User: What chemical problem does a binder face on ImmR, a Bacillus transcriptional regulator?

Target: MTILGQRIKLSRKKRGLTQDALALKIKEKMDTETKVTKTTISNYETGYSSPSNETLVIISDVLDVSVDYLLGRSDDPELNAVQFTELRKEFNELIDMLEKMPKEKQDMLLDMMKAAVGHNKK

Starting minibinder: MSRAARELRRRFDDVRREGSPEAVLAFVEEFGRVLAILDPGPEARRAFRRLRRLFRRPRARRRARQ

Computed backbone of the complex, before any changes:
Amino acid sequence: MTILGQRIKLSRKKRGLTQDALALKIKEKMDTETKVTKTTISNYETGYSSPSNETLVIISDVLDVSVDYLLGRSDDPELNAVQFTELRKEFNELIDMLEKMPKEKQDMLLDMMKAAVGHNKK
Amino acid sequence: MSRAARELRRRFDDVRREGSPEAVLAFVEEFGRVLAILDPGPEARRAFRRLRRLFRRPRARRRARQ
Repeated sequence: MTILGQRIKLSRKKRGLTQDALALKIKEKMDTETKVTKTTISNYETGYSSPSNETLVIISDVLDVSVDYLLGRSDDPELNAVQFTELRKEFNELIDMLEKMPKEKQDMLLDMMKAAVGHNKK
Repeated sequence: MSRAARELRRRFDDVRREGSPEAVLAFVEEFGRVLAILDPGPEARRAFRRLRRLFRRPRARRRARQ
């Protein structure tokens, strides 16, 4: 199963849509000769076939997620690649600020982060 | 680079690889929140505000009423 297929399936189920229902919503927006059926969706979800760029955009609209999320370029359904780049930039700025702090405060911050996340092991 | 910075970069990478998108955002937001508590100032407050704009504004309102 590809990242694209996995994320189509997850987003579809989160919206409470069957494969049939998703196929109908996509077909409605395409209004073309191309057939979109339950089998079409199943093939996308398993990775047996891939949607065209046009179909991918329609899928993202129906499922209310970004194309970047579906393609694995972003880990947040509502964040595109540009927004994730900004998140990384903000993280790096926080690191720069941390390094200006006295060492005692740096250690305090690390301890507070351990309590919040609950996952730091020696 | 300090030990704390190395540890936090490692944790960021781990959360990005293993966690959900929400976990990555929560990690960075918590970092900004704690930093603003320990070193309050305009730079830290500005960074924290930017993070909150990226993370919460349109989704929270849309989810609450839609």

Advisor: It must cover helices where greasy side chains, including target F91, L94, L109 and M113, lie among charged ones. All structures and outcomes here are inferred by computation, not measured. Replacements are in the binder; the partners they touch belong to the target.

User: Is binding preserved with E7→K, R16→K and D39→Y?

Advisor: No, predicted binding drops sharply. The original residues touch target L110, F84 and M101 respectively, but the variant has no reliable placement, leaving the cause unclear.

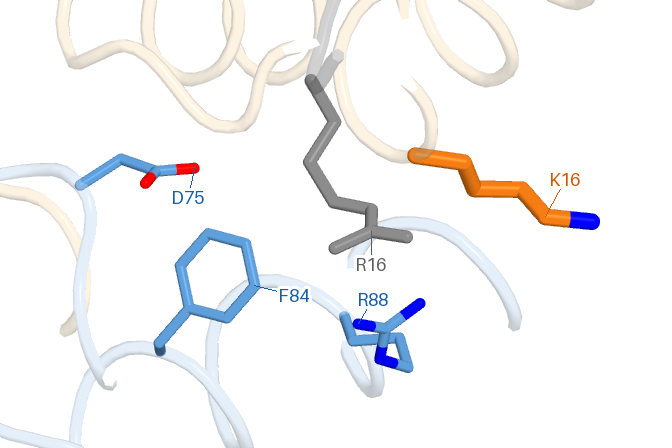
R16→K overlaid on the earlier pose near target F84 and R88, with old side chains gray, new ones orange and target residues blue. These views use one predicted model apiece and draw its polar contacts as dashes; the text goes by what most predictions agree on, which may be fewer bonds.

User: How does P21→L, L25→F and E43→R compare with the running best?

Advisor: It falls far short in prediction. P21 originally meets target D76 and P77, L25 meets L79 and L87, and E43 meets M97. No dependable pose shows which replacement matters.

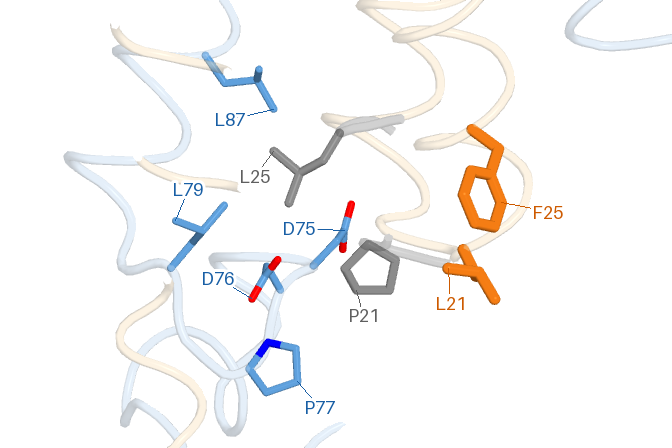
P21→L and L25→F overlaid on the earlier pose near target P77, L79 and L87.

User: Is the R11→M, L25→Y and V34→F variant stronger or weaker?

Advisor: Stronger, as modelled, and it becomes the running best. M11 keeps target V117 and adds M113 and K114, while F34 adds A116 to L109, M112 and M113. Y25 lacks a steady partner. Broader nonpolar coverage plausibly helps, though no replacement is isolated.

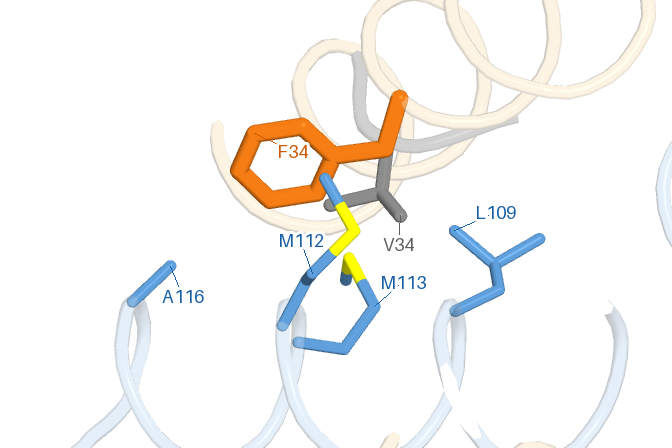
V34→F beside target L109, M112, M113 and A116.

User: Would F27→I, L35→G and E43→D make binding worse or better?

Advisor: Much worse, by prediction, with no trustworthy pose. F27 covers target M113 and V117, L35 covers L94, M97 and L109, and E43 touches M97. All shrink, and glycine may also loosen the second helix.

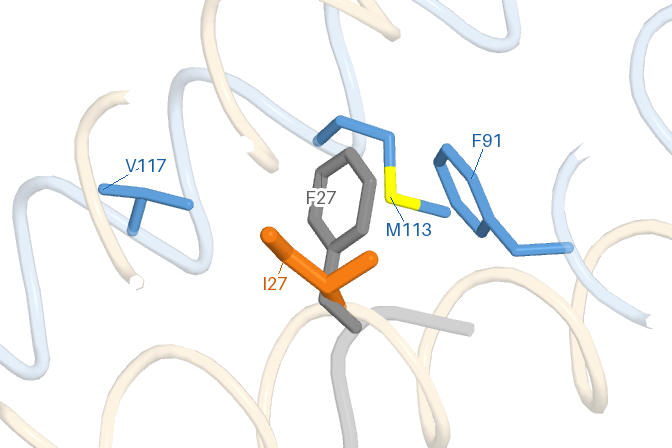
F27→I beside target F91, M113 and V117.

User: Is binding impaired by F31→Y, E43→M and A47→G?

Advisor: Yes, predicted binding is impaired. Y31 hydrogen-bonds to the target backbone at L94 and I95 but loses L98. M43 adds L94, while G47 only grazes E90. Burying a hydroxyl among greasy residues may cost more than its bonds repay.

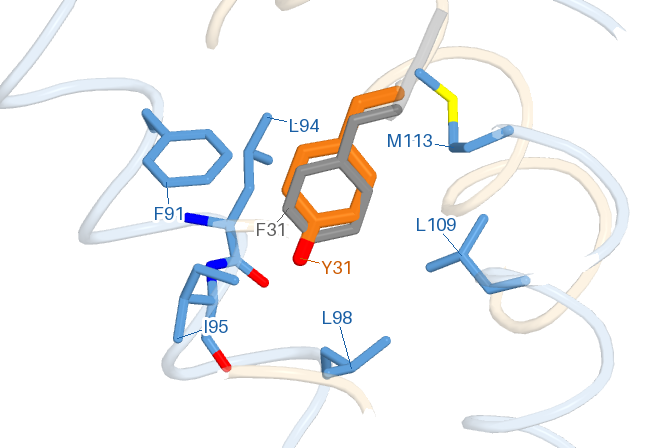
F31→Y among target F91, L94, I95 and L98.

User: How does E7→Y, R16→E, F27→D and R65→G stack up?

Advisor: Far behind in prediction, without a credible pose. R16 and R65 originally sit near like charges, target R88 and K29, and E7 touches L110. Putting aspartate where F27 covers M113 and V117 is a plausible liability.

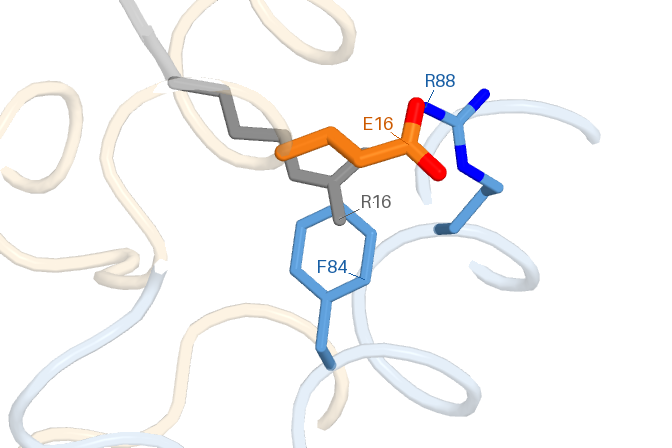
R16→E overlaid on the earlier pose near target F84 and R88.

User: Does binding survive M1→S, R16→K, E30→Q and G32→A?

Advisor: It is predicted to improve, and these replacements carry forward. K16 keeps target F84 without crowding R88's positive charge. A32 rests on L94, which glycine only grazes, and may steady the helix. Position 1 still brushes E99, and position 30 keeps M113. The credit cannot be divided.

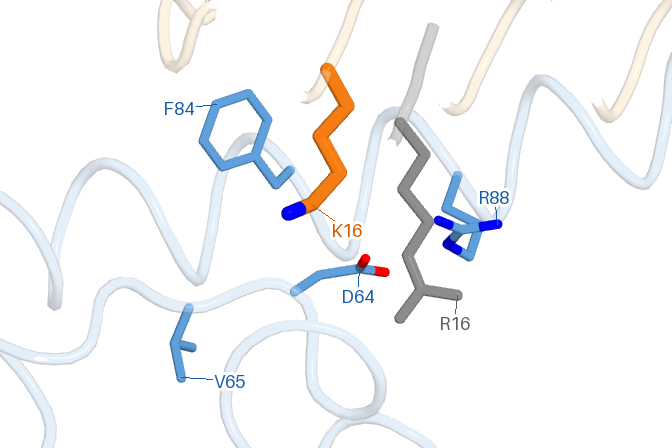
R16→K beside target F84 and R88.

User: How does S20→M, F27→W, L35→W and L38→I compare?

Advisor: It falls short of the running best in prediction. W35 adds target L98 and M101, and M20 reaches K14, but W27 loses V117 and I38 loses M101 and the backbone hydrogen bond to K105. The pose shifts, taking binder L8 off F91 and I95, perhaps because the tryptophans are too bulky.

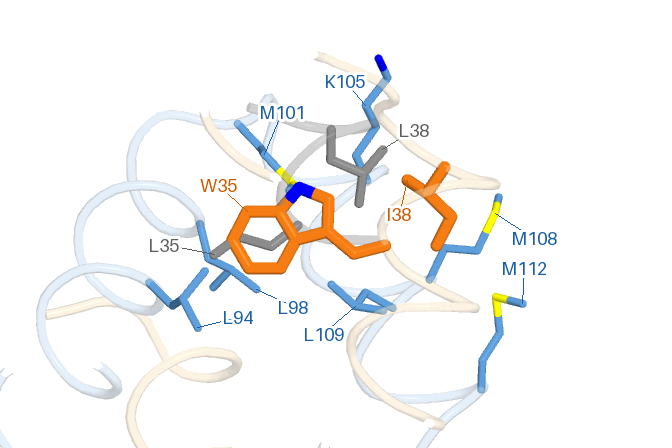
L35→W and L38→I near target L98, M101, K105 and L109.

User: Is A4→N, R9→Y and Y25→P stronger or weaker?

Advisor: Weaker, as computed. N4 hydrogen-bonds to target Q106 and D107, and Y9 to N92, but binder A5 loses I95 and L8 loses F91. P25 retains L87, yet proline may strain the second helix.

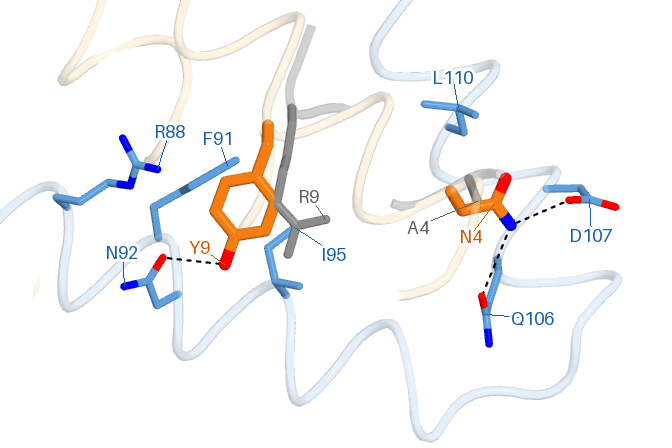
A4→N and R9→Y near target N92, Q106 and D107.

User: Would F12→L, V24→T, E43→F and L54→E hurt or help?

Advisor: They are predicted to hurt. L12 keeps target F91 but loses L87 and R88, T24 only skims F84 and L87, and E54 leaves E86. F43 still touches M97. Thinner nonpolar cover around L87 is a likely cost.

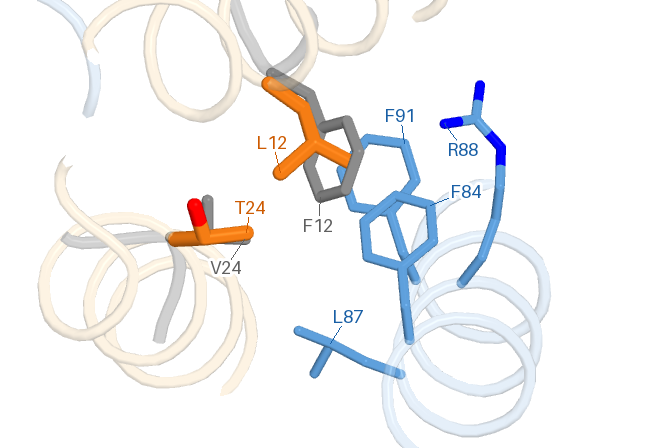
F12→L and V24→T near target F84, L87 and F91, with the old binder overlaid on the new pose.

User: Is binding impaired by E7→L, K16→V, L35→A and A47→V?

Advisor: No, predicted binding holds, and the running best stays. L7 loses the salt bridge to target K114, V16 leaves F84, and A35 only brushes leucine's former partners. V47 gains L94, possibly compensating.

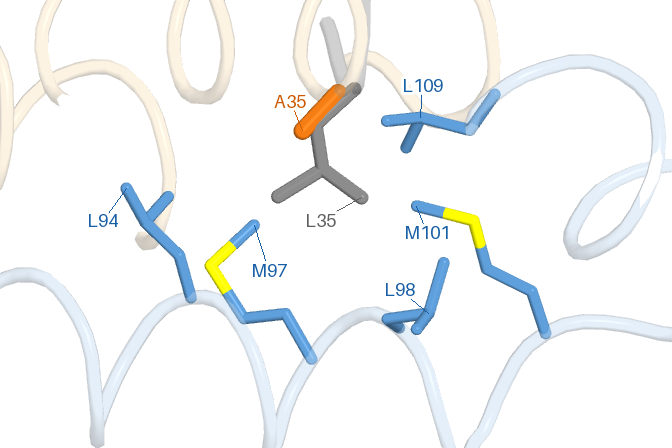
L35→A near target L94, M97 and L109.

User: Where does F12→Y, F31→M, L35→V and A47→N stand?

Advisor: Roughly level in prediction, so it is not adopted. Y12 loses target L87, V35 trades L109 for M101, and N47 stays peripheral. M31 loses L98 and L109 but retains F91, L94, I95 and M113, suggesting a flexible nonpolar chain can serve here.

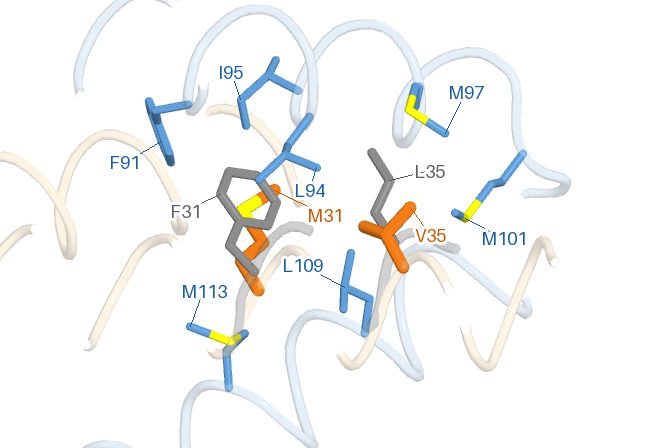
F31→M and L35→V among target F91, L94, M97 and M113.

User: Is binding preserved with S20→G, P21→L, F34→T and F48→R?

Advisor: Essentially yes, as modelled, with the running best unchanged. L21 keeps target N80, Q83 and F84, while positions 20 and 48 engage little either way. T34 loses M113 and A116, so the ring at 34 appears dispensable in this combination.

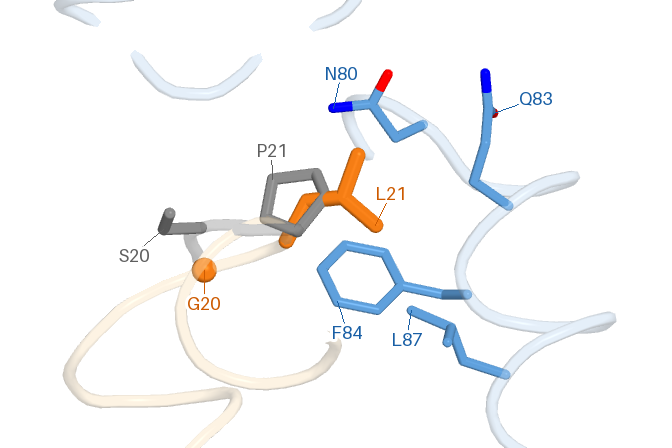
P21→L and S20→G near target N80, Q83 and F84, with the old binder overlaid on the new pose.

User: How does F31→L, E43→R and A47→Q compare?

Advisor: It closely matches the running best in prediction and does not displace it. L31 loses target I95 and L98 but keeps F91, L94, L109 and M113. R43 retains M97 while nearing positive K100. Q47's new hydrogen bonds to E90 and E93 may offset these costs.

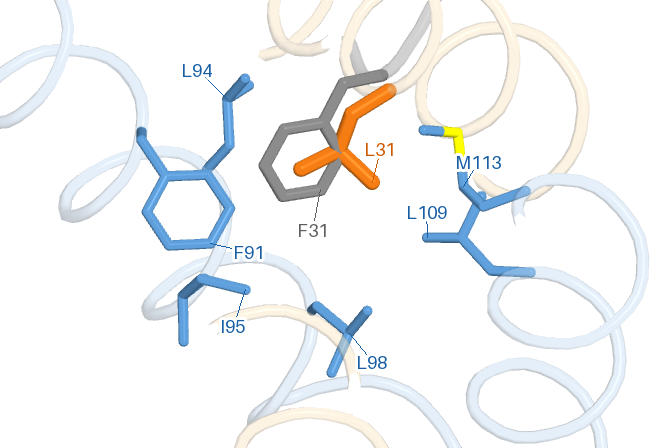
F31→L among target F91, L94, L109 and M113.

User: Is L8→Y, Q30→T and L51→F stronger or weaker?

Advisor: Far weaker, by prediction. Y8 loses target F91 and hydrogen-bonds to the L109 backbone, while nearby binder A4 and A5 lose L110 and I95. T30 keeps M113 and F51 adds L87. A large polar ring may fit leucine's greasy site poorly, though it is not tested alone.

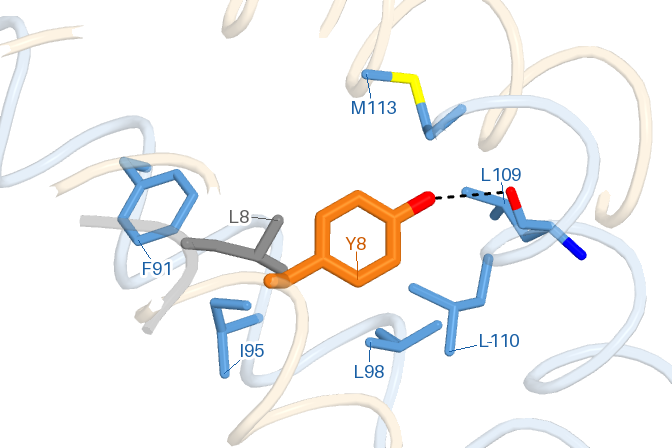
L8→Y among target F91, I95, L109 and L110.

User: Would S2→R, A4→L, A5→E and F12→Y make binding worse or better?

Advisor: Worse, as computed. R2 forfeits hydrogen bonds to target E99 and Q106, and E5 sits near negative E99. L4 adds L98, while Y12 trades L87 for a hydrogen bond to R88's backbone. Since Y12 also appears in a level variant, the N-terminal replacements are likelier causes.

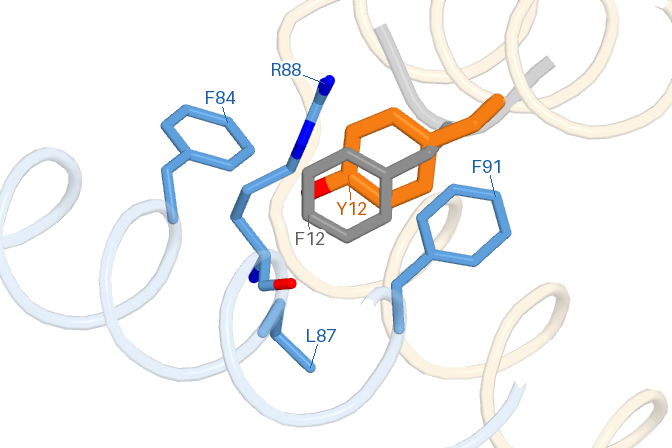
F12→Y beside target L87, R88 and F91.

User: Is binding impaired by D13→R, K16→L, P21→L and Q30→E?

Advisor: No, it is predicted to stay about the same. R13 loses the salt bridge to target R88, which therefore seems optional. L16 keeps F84, E30 keeps M113, and L21 loses N80 but holds Q83 and F84.

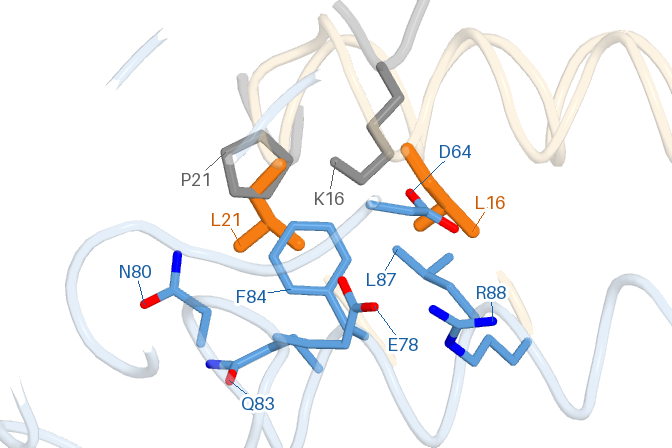
P21→L and K16→L near target N80, Q83 and F84.

User: Which design is best overall?

Advisor: The one carrying M1→S, R11→M, R16→K, L25→Y, E30→Q, G32→A and V34→F, predicted to bind far better than the start.

Final design: SSRAARELRRMFDDVKREGSPEAVYAFVEQFARFLAILDPGPEARRAFRRLRRLFRRPRARRRARQ

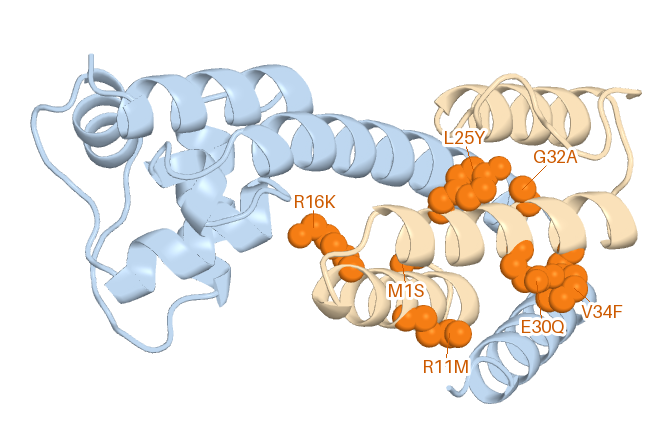
The whole final complex, with the target pale blue, the binder pale orange and changed side chains as orange spheres.

User: What does this target want from a binder?

Advisor: The predictions favor a nonpolar core, with binder L8, F12, F27 and F31 around target F91 and its greasy neighbours. M11 and F34 extend it around target M113, V24 covers F84 and L87, and A32, L35 and L38 line the patch formed by L94, M97 and L109. Position 31 tolerates leucine or methionine, 35 alanine or valine, 12 tyrosine and 34 threonine, while 16 and 21 are permissive. At the rim, the favored design keeps S2's hydrogen bonds and R50's salt bridges to target E90 and E93.

Because replacements come in groups, the cautions are inferences. The predictions disfavor tyrosine at 8 or 31, aspartate at 27, tryptophans at 27 and 35 together, proline at 25, glycine at 35 and an acid facing target E99. Added hydrogen bonds do not appear to repay disturbed nonpolar packing.